Side-chain changes in a minibinder for a Penicillium NAD(P)-binding protein

The target is an NAD(P)-binding domain-containing protein from Penicillium, and the binder is a helical design of 88 residues. Every structure and outcome described here is computed rather than measured.

Target sequence: MASLSSPLRVVLCGRTTAIGKPVAEALLPDYEVIHFIQTNEAVLAELPHLLAGRDPQAANANDVGSHDYSHPARAVIFGRGYELEDIEKFRKAAAGSAADPVAWIVGDPAKKIDMSGPPPGPGYARVAADLARTKLEEWKASGAEKDEVYMY

Starting design: MTIFERLEEIMARLKEQYRRLAQKPNLTNRQLQILEQLDEAYFEAVYIHMFAAQAQRAGDTEAFNAIAAEAEEALQRADEFIEENRHQ

Predicted structure:
């Protein structure tokens, strides 16, 4: 069994750096976001390379993440701004790129968020990061032996 | 309108559309995805508003201009999404 590195390298897919940056920070130290992708087109173009242990083969669009491509990403985390149909398309397009199993962490549409209260402060990014972390821990606890999709 | 006023307006519109849709019975999978995206757009606006205010207070013009550019994109995405799904 190949051991998982610490930190585990991950790709984060979202829409805005205003959320992506604090989420990436909150995932440390256990999970290192190496790259933050903001569009469907960039996911299709860049993700296969990152899963294969290559740089994204494109200029970085933002400053979120370590930009350290010396190790392949072992997980991909999608923000709620991505549709499940598109995520399945991304998974299919990236099939075969990784040498080892990859976890796919995606939003659960059945999970409602209470928006009736005041706007959350900086805690939203930490909550989002903790939800993703919980699913990554579940994948690791399962042995990390196969590609899996987890919904948070 | 200032960028702050526009962000505050879009936040209010997103909350109202979320409230109306979330109260409907027997939501379809598509409607659940719409709620998820309204939620994300709302928090994008909240975070952009917060960081823009921090940059303005700090007098950091470069940071403010970068955040304002991201605000323009987020406002456009949210406005289009609200309109595309107003009948859901």
């Amino acid at each position: 069994m190949a051991s998982l590195s610490s930190p585990l390298r991950v790709v984060l897919c979202g829409r805005t750096t205003a959320i992506g940056k604090p989420v990436a920070e909150a995932l440390l130290p256990d999970y290192e976001v190496i790259h933050f992708i903001q569009t469907n087109e960039a996911v299709l173009a860049e993700l296969p390379h990152l899963l294969a242990g290559r740089d994204p083969q494109a200029a970085n669009a933002n400053d979120v993440g370590s930009h350290d491509y010396s190790h392949p990403a072992r997980a991909v985390i999608f923000g709620r701004g991505y549709e499940l149909e598109d995520i399945e398309k991304f998974r299919k397009a990236a099939a075969g790129s990784a040498a080892d199993p990859v976890a796919w962490i995606v939003g659960d549409p059945a999970k409602k968020i209470d928006m009736s209260g005041p706007p959350p402060g900086p805690g939203y990014a930490r909550v989002a990061a903790d939800l993703a972390r919980t699913k990554l821990e579940e994948w690791k606890a399962s042995g990390a032996e196969k590609d899996e999709v987890y919904m948070y | 309108m200032t960028i702050f006023e526009r962000l505050e307006e879009i936040m209010a519109r997103l909350k109202e559309q979320y409230r109306r849709l979330a109260q409907k019975p027997n939501l379809t999978n598509r409607q659940l995805q719409i709620l998820e995206q309204l939620d994300e757009a709302y928090f994008e606006a909240v975070y952009i508003h917060m960081f823009a205010a921090q940059a303005q207070r700090a007098g950091d013009t470069e940071a403010f201009n970068a955040i304002a550019a991201e605000a323009e994109e987020a406002l456009q995405r949210a406005d289009e999404f609200i309109e595309e799904n107003r009948h859901q």

The starting design lays its second helix across the target. Near the beginning of that helix, binder L32 and Q33 meet target P109, while binder R30 and E36 form salt bridges with target E83 and R80, respectively. Farther along, binder F43, Y47 and F51 cover a largely nonpolar surface that includes target A18, I19, P22 and Y124. From the first helix, binder K15 and Y18 reach the target loop spanning I113 to G117, and from the third, binder E70 meets target T16 and T17. Each trial alters the baseline, meaning the best design so far, which is initially this one.

Trial 1. E40T shortens a second-helix glutamate that lies against target R80 and G81 and hydrogen-bonds to target Y124. If we introduce it, we see much looser predicted binding. Threonine only grazes R80 and G81, and the Y124 bond is gone. It is probably too short to span the gap, and branching at its beta carbon, next to the backbone, suits a helix poorly.

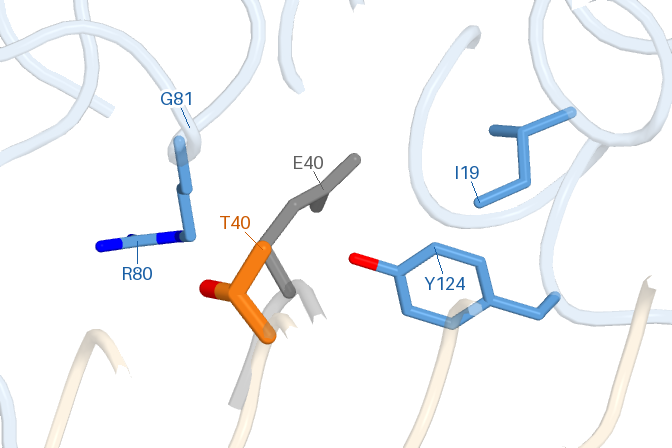
E40T near target R80, G81 and Y124, with the old side chain gray, the new one orange and target residues blue. Throughout, dashed lines are the polar contacts of just the one model drawn; a bond that most other predictions lack is treated as absent in the text.

Trial 2. E70R reverses the charge of a third-helix residue that rests on target T16 and T17 and hydrogen-bonds to target Q38 and to T17's side chain and backbone. Judged against the baseline, the variant's predicted hold is far looser. No reliable binding pose emerges. Glutamate accepts hydrogen bonds at the start of a target helix, where backbone NH groups are exposed, and arginine, a donor, presumably cannot substitute.

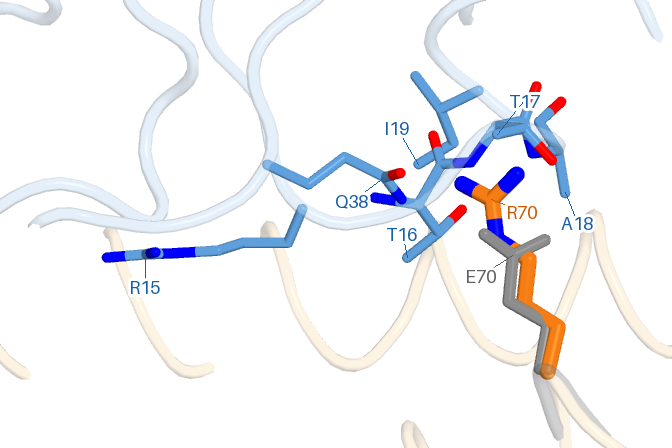
E70R, overlaid on the earlier design's pose, near target T16, T17 and Q38.

Trial 3. E70H puts histidine in place of the same glutamate beside target T16, T17 and Q38. This change is expected to weaken the complex greatly. Again the binder cannot be placed with confidence. Histidine is mostly neutral, which suggests that avoiding positive charge is not enough and that the site prefers a carboxylate.

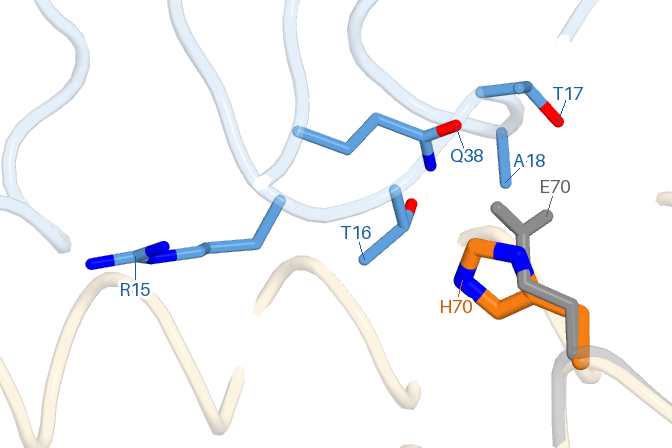
E70H, overlaid on the earlier design's pose, near target T16, T17 and Q38.

Trial 4. R19N replaces a first-helix arginine that has no consistent contact with the target. With this change, the prediction is tighter binding, and R19N joins the baseline. Asparagine just brushes target M115, and binder E36 gains contact with target P109. These small differences do not clearly explain the gain.

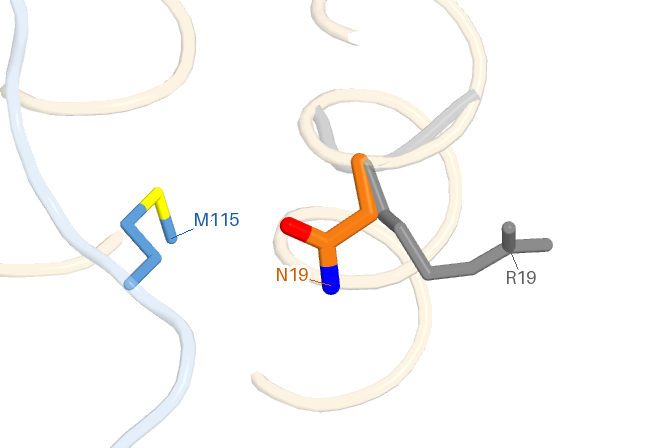
R19N beside target M115.

Trial 5. L32I swaps the second-helix leucine that sits on target P109 for its isomer. Compared with the new baseline, the modelled hold is far looser. Isoleucine still meets P109, but neighboring binder Q33 loses both its P109 contact and its hydrogen bond to the backbone of target L84. Moving the branch closer to the backbone may disturb how this end of the helix sits.

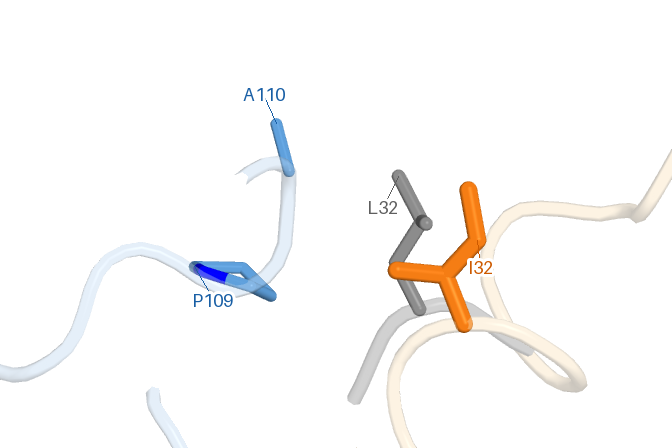
L32I beside target P109 and A110.

Trial 6. D39E adds a methylene group to a second-helix aspartate that touches target I113. This is expected to strengthen the complex, and D39E is carried forward with R19N. Glutamate keeps I113 and also reaches target R80, forming a salt bridge. The extra length probably brings the charge within range, outweighing binder E40's lost contacts with target G81 and Y124.

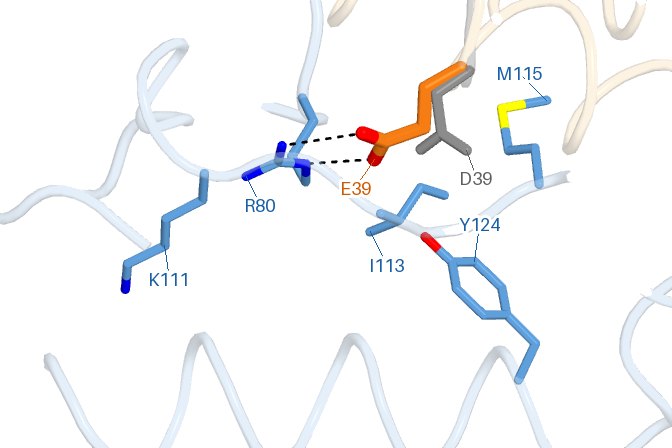
D39E among target R80, I113 and Y124.

Trial 7. Y47I and E70Q come together. Binder Y47 nestles among target A18, I19, P22, Y124 and A125 and hydrogen-bonds to the target backbone at P122, Y124 and A125, while binder E70 bonds to target T17, A18 and Q38. If we introduce both, predicted binding is much looser. Isoleucine retains only packing against I19 and Y124, and glutamine still bonds to T17 and A18 but loses Q38. The missing tyrosine and the missing charge could both matter, and this trial cannot separate them.

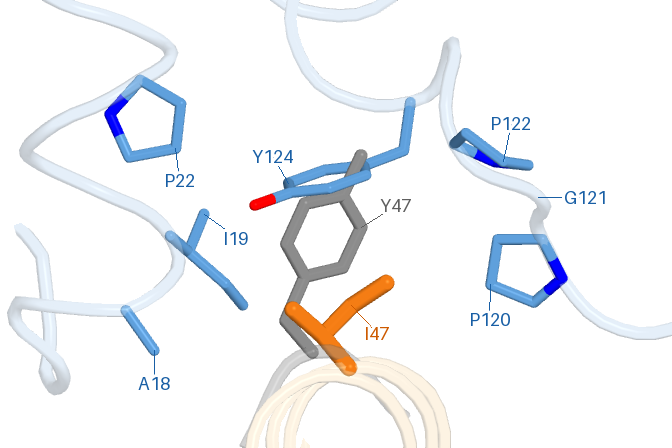
Y47I among target A18, I19, P22 and Y124.

Trial 8. F51R replaces a second-helix phenylalanine that covers target A18 and P22. Against the baseline, the computed hold is far looser. The prediction settles on no dependable arrangement. Alanine and proline offer a nonpolar surface, which likely suits an aromatic ring and gives a charged group nothing in return for shedding its water.

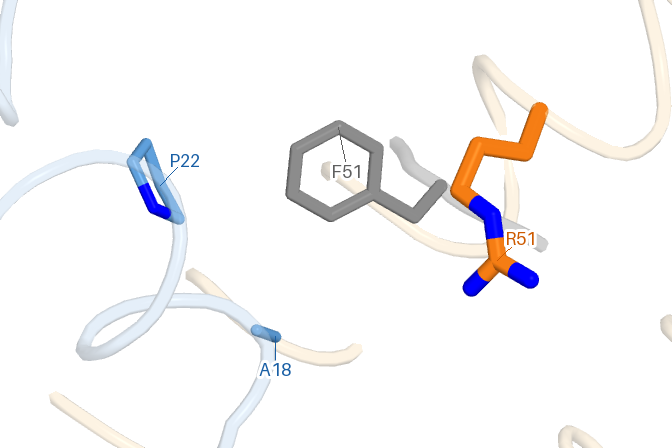
F51R beside target A18 and P22.

Trial 9. L35F enlarges a second-helix leucine that only skims target K112. The change is expected to weaken the complex. Phenylalanine makes fuller contact with K112, but binder E36 no longer lies against target G81, nor binder E39 against target R80. Although some contacts appear elsewhere, the rigid ring may nudge the helix into a less favorable position.

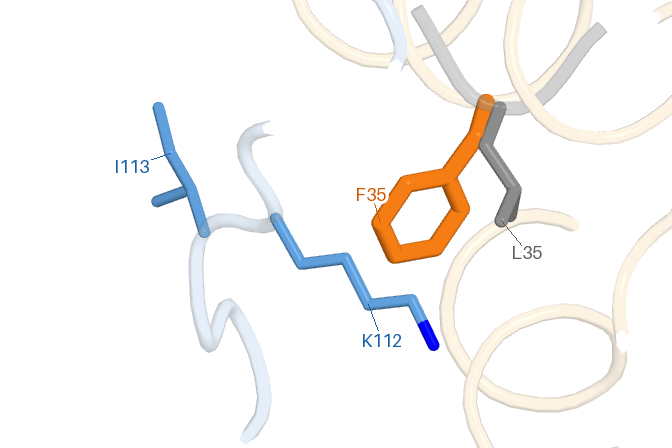
L35F beside target K112 and I113.

Trial 10. L32I returns, now with D39E present and the leucine still resting on target P109. When we introduce it, we see looser predicted binding. Isoleucine keeps P109, and binder E40 regains target G81 and Y124, but binder E36 loses target G81, G107 and its bond to the D108 backbone. A setback on both baselines suggests that leucine's shape matters beyond its being hydrophobic.

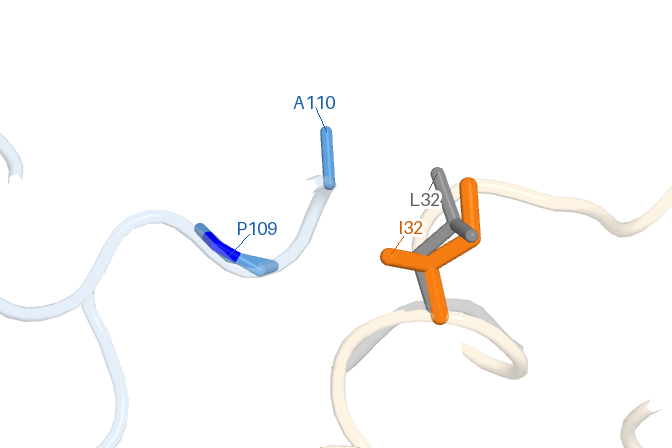
L32I next to target P109 and A110.

Trial 11. K15Y replaces the first-helix lysine that lies along target M115 and hydrogen-bonds to the backbone of target G117. Judged against the baseline, the predicted grip is much looser. There is no trustworthy pose to inspect. Lysine's flexible chain can follow a loop and deliver its amine to a backbone carbonyl, a geometry that tyrosine probably cannot copy.

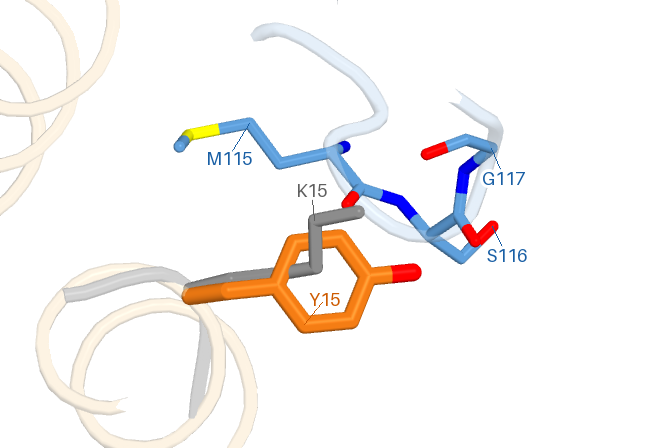
K15Y, overlaid on the earlier design's pose, near target M115, S116 and G117.

Trial 12. L35Q puts a polar side chain where leucine lightly touches target K112. It is expected to leave the strength of the complex about unchanged, so the baseline keeps leucine. Glutamine leans on K112 and hydrogen-bonds to it, while some packing around target R80 and G81 is lost. Gains and losses may cancel, and as with phenylalanine, closer contact with K112 brings no net benefit.

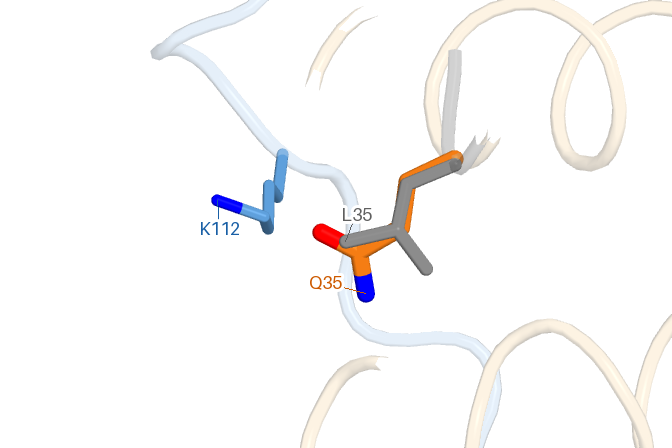
L35Q beside target K112.

Trial 13. E44W replaces a second-helix glutamate tucked against target R15, T16 and I19. If we make this change, modelled binding becomes far looser. The binder's placement is now uncertain. Tryptophan may be too bulky, or the site may need a polar, acidic group near R15.

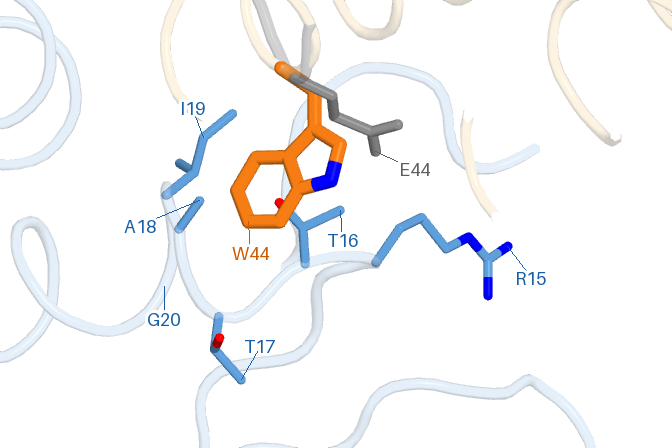
E44W, overlaid on the earlier design's pose, near target R15, T16 and I19.

Trial 14. Q33Y puts an aromatic ring early in the second helix, where glutamine contacts target P109. Relative to the baseline, the predicted hold is far looser. Tyrosine lies against target E83 instead, binder L32 loses P109, and binder E36 loses target G107 and D108. The ring seems to unseat this end of the helix, at a cost that new contacts elsewhere do not repay.

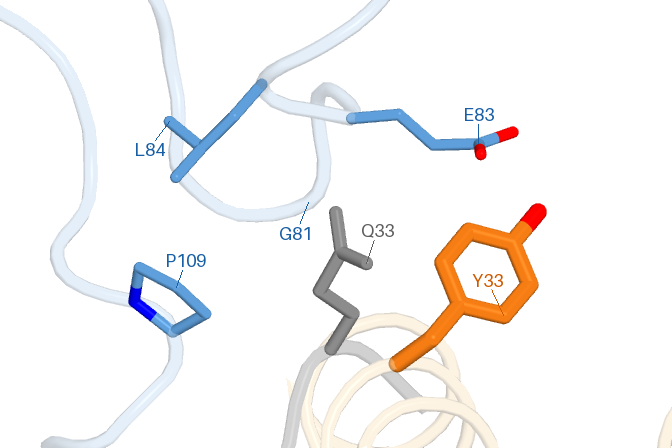
Q33Y among target E83, L84 and P109.

Trial 15. E40Y replaces a glutamate that, in the current baseline, rests on target R80. The change is expected to weaken the complex. Tyrosine spreads across target R15, I19, R80 and G81, yet binder E36 loses target G81, G107 and D108. Together with E40T, this suggests that glutamate's combination of reach and negative charge near R80 is worth more than broader contact.

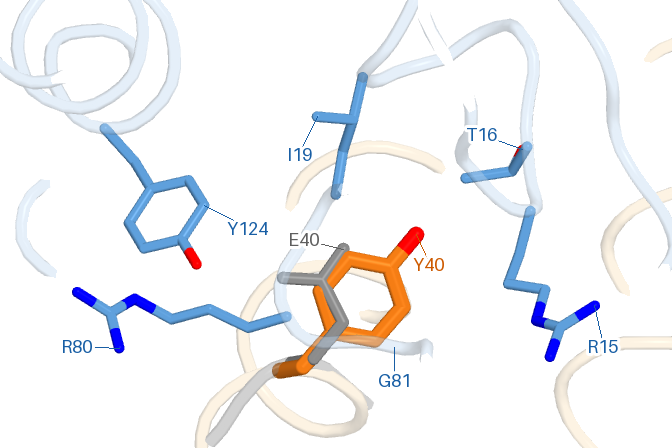
E40Y among target R15, I19, R80 and G81.

Trial 16. E44L places a medium-sized nonpolar residue where glutamate meets target R15, T16 and I19. With leucine there, we see much looser predicted binding. As with tryptophan, no convincing pose is found. Bulk alone is therefore an unlikely explanation, and the loss of glutamate's charge or polarity fits both results better.

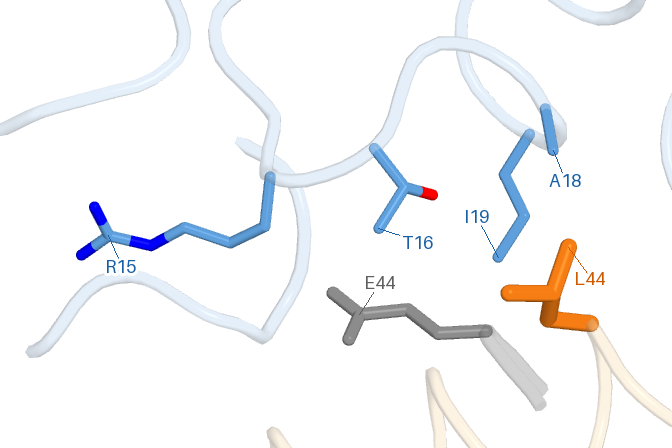
E44L near target R15, T16 and I19.

Trial 17. E36A and A74H are made together. Binder E36 touches target R80, G81, G107 and P109, with a salt bridge to R80 and a hydrogen bond to the target D108 backbone, while binder A74, in the third helix, has no persistent contact. Judged against the baseline, the predicted hold is firmer, and both changes are kept. Alanine retains packing on R80 and P109, and histidine just grazes target T16. Binder L32 gains target A110, and binder Q37 and K15 gain hydrogen bonds to target E83 and the M115 backbone, respectively. A smaller residue at 36 may let the helix settle while binder E39 pairs with R80, but neither change can be credited alone.

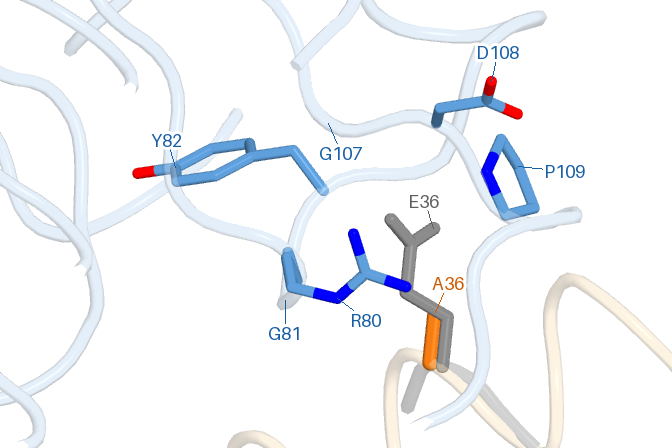
E36A among target R80, G81, D108 and P109.

Trial 18. K15Y is paired with Y47Q. Binder K15 engages target M115 through G117, and binder Y47 bridges target A18, I19 and P22 to the target backbone around Y124. The pair is expected to weaken the complex greatly. The new tyrosine touches only M115 and the glutamine only A18 and I19, with neither keeping its predecessor's backbone hydrogen bonds. Those losses are a plausible cause, though K15Y was already damaging alone, so the share due to Y47Q is unknown.

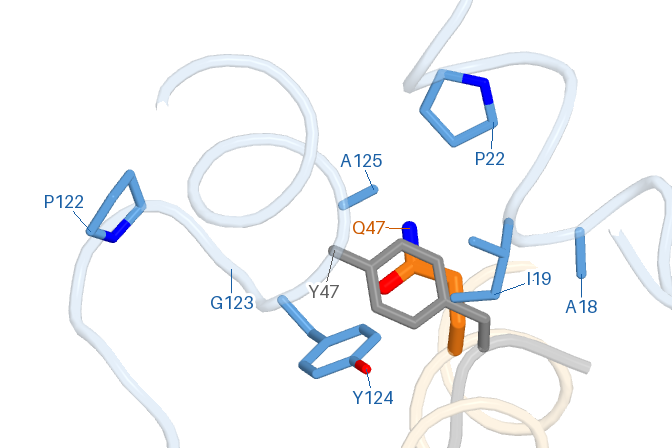
Y47Q among target A18, I19, P122 and Y124.

Trial 19. Y47R and E70I replace the binder tyrosine lodged between target I19 and Y124 and the binder glutamate bonded to target T17, A18 and Q38. If we introduce both, computed binding is far looser. No well-defined pose remains. Arginine brings charge to a largely nonpolar site and isoleucine's side chain cannot hydrogen-bond, so either or both may be responsible.

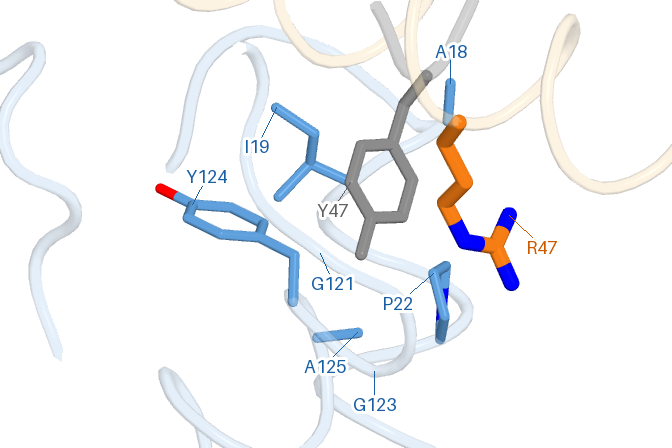
Y47R among target A18, I19, P22 and Y124.

The best design of the series carries R19N, E36A, D39E and A74H. It is predicted to bind far better than the start, and its interface is modelled with confidence.

Final design: MTIFERLEEIMARLKEQYNRLAQKPNLTNRQLQILAQLEEAYFEAVYIHMFAAQAQRAGDTEAFNAIAAEAEEHLQRADEFIEENRHQ

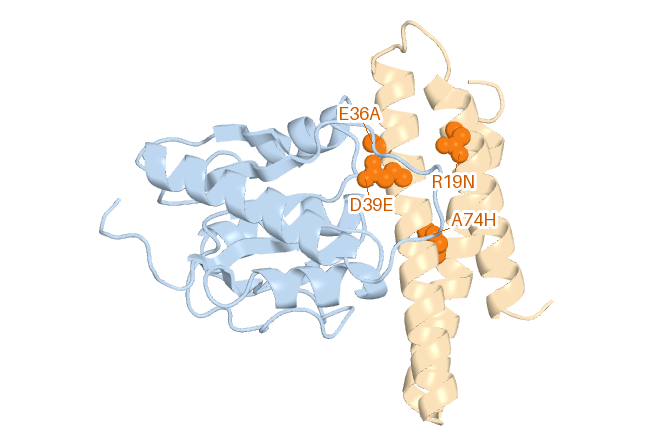
The final complex, with the target pale blue, the binder pale orange and side chains that differ from the start as orange spheres.

For this target, the predictions favor a long helix that matches aromatic and acidic side chains to separate patches. Binder Y47 and F51 cover the nonpolar surface around target A18 and P22, with the tyrosine also bonding to nearby target backbone, although Y47 is only ever changed alongside another residue. Glutamates at binder positions 39 and 40 have the reach for target R80 and Y124, and glutamate at 44 is preferred to nonpolar residues beside target T16 and I19. With binder E39 present, position 36 can be as small as alanine, at least together with A74H.

On the flanking helices, the predictions favor side chains that complement exposed target backbone: a flexible lysine at binder position 15 for the target's M115 loop, and a glutamate at 70 for the target helix beginning at T17. Asparagine is preferred to arginine at binder position 19, for unclear reasons. They disfavor beta-branched replacements at binder positions 32 and 40, aromatic rings at 15, 33, 35, 40 and 44, and positive charge at 51 or 70. A side chain that touches more of the target need not improve predicted binding, especially when its neighbors lose their contacts.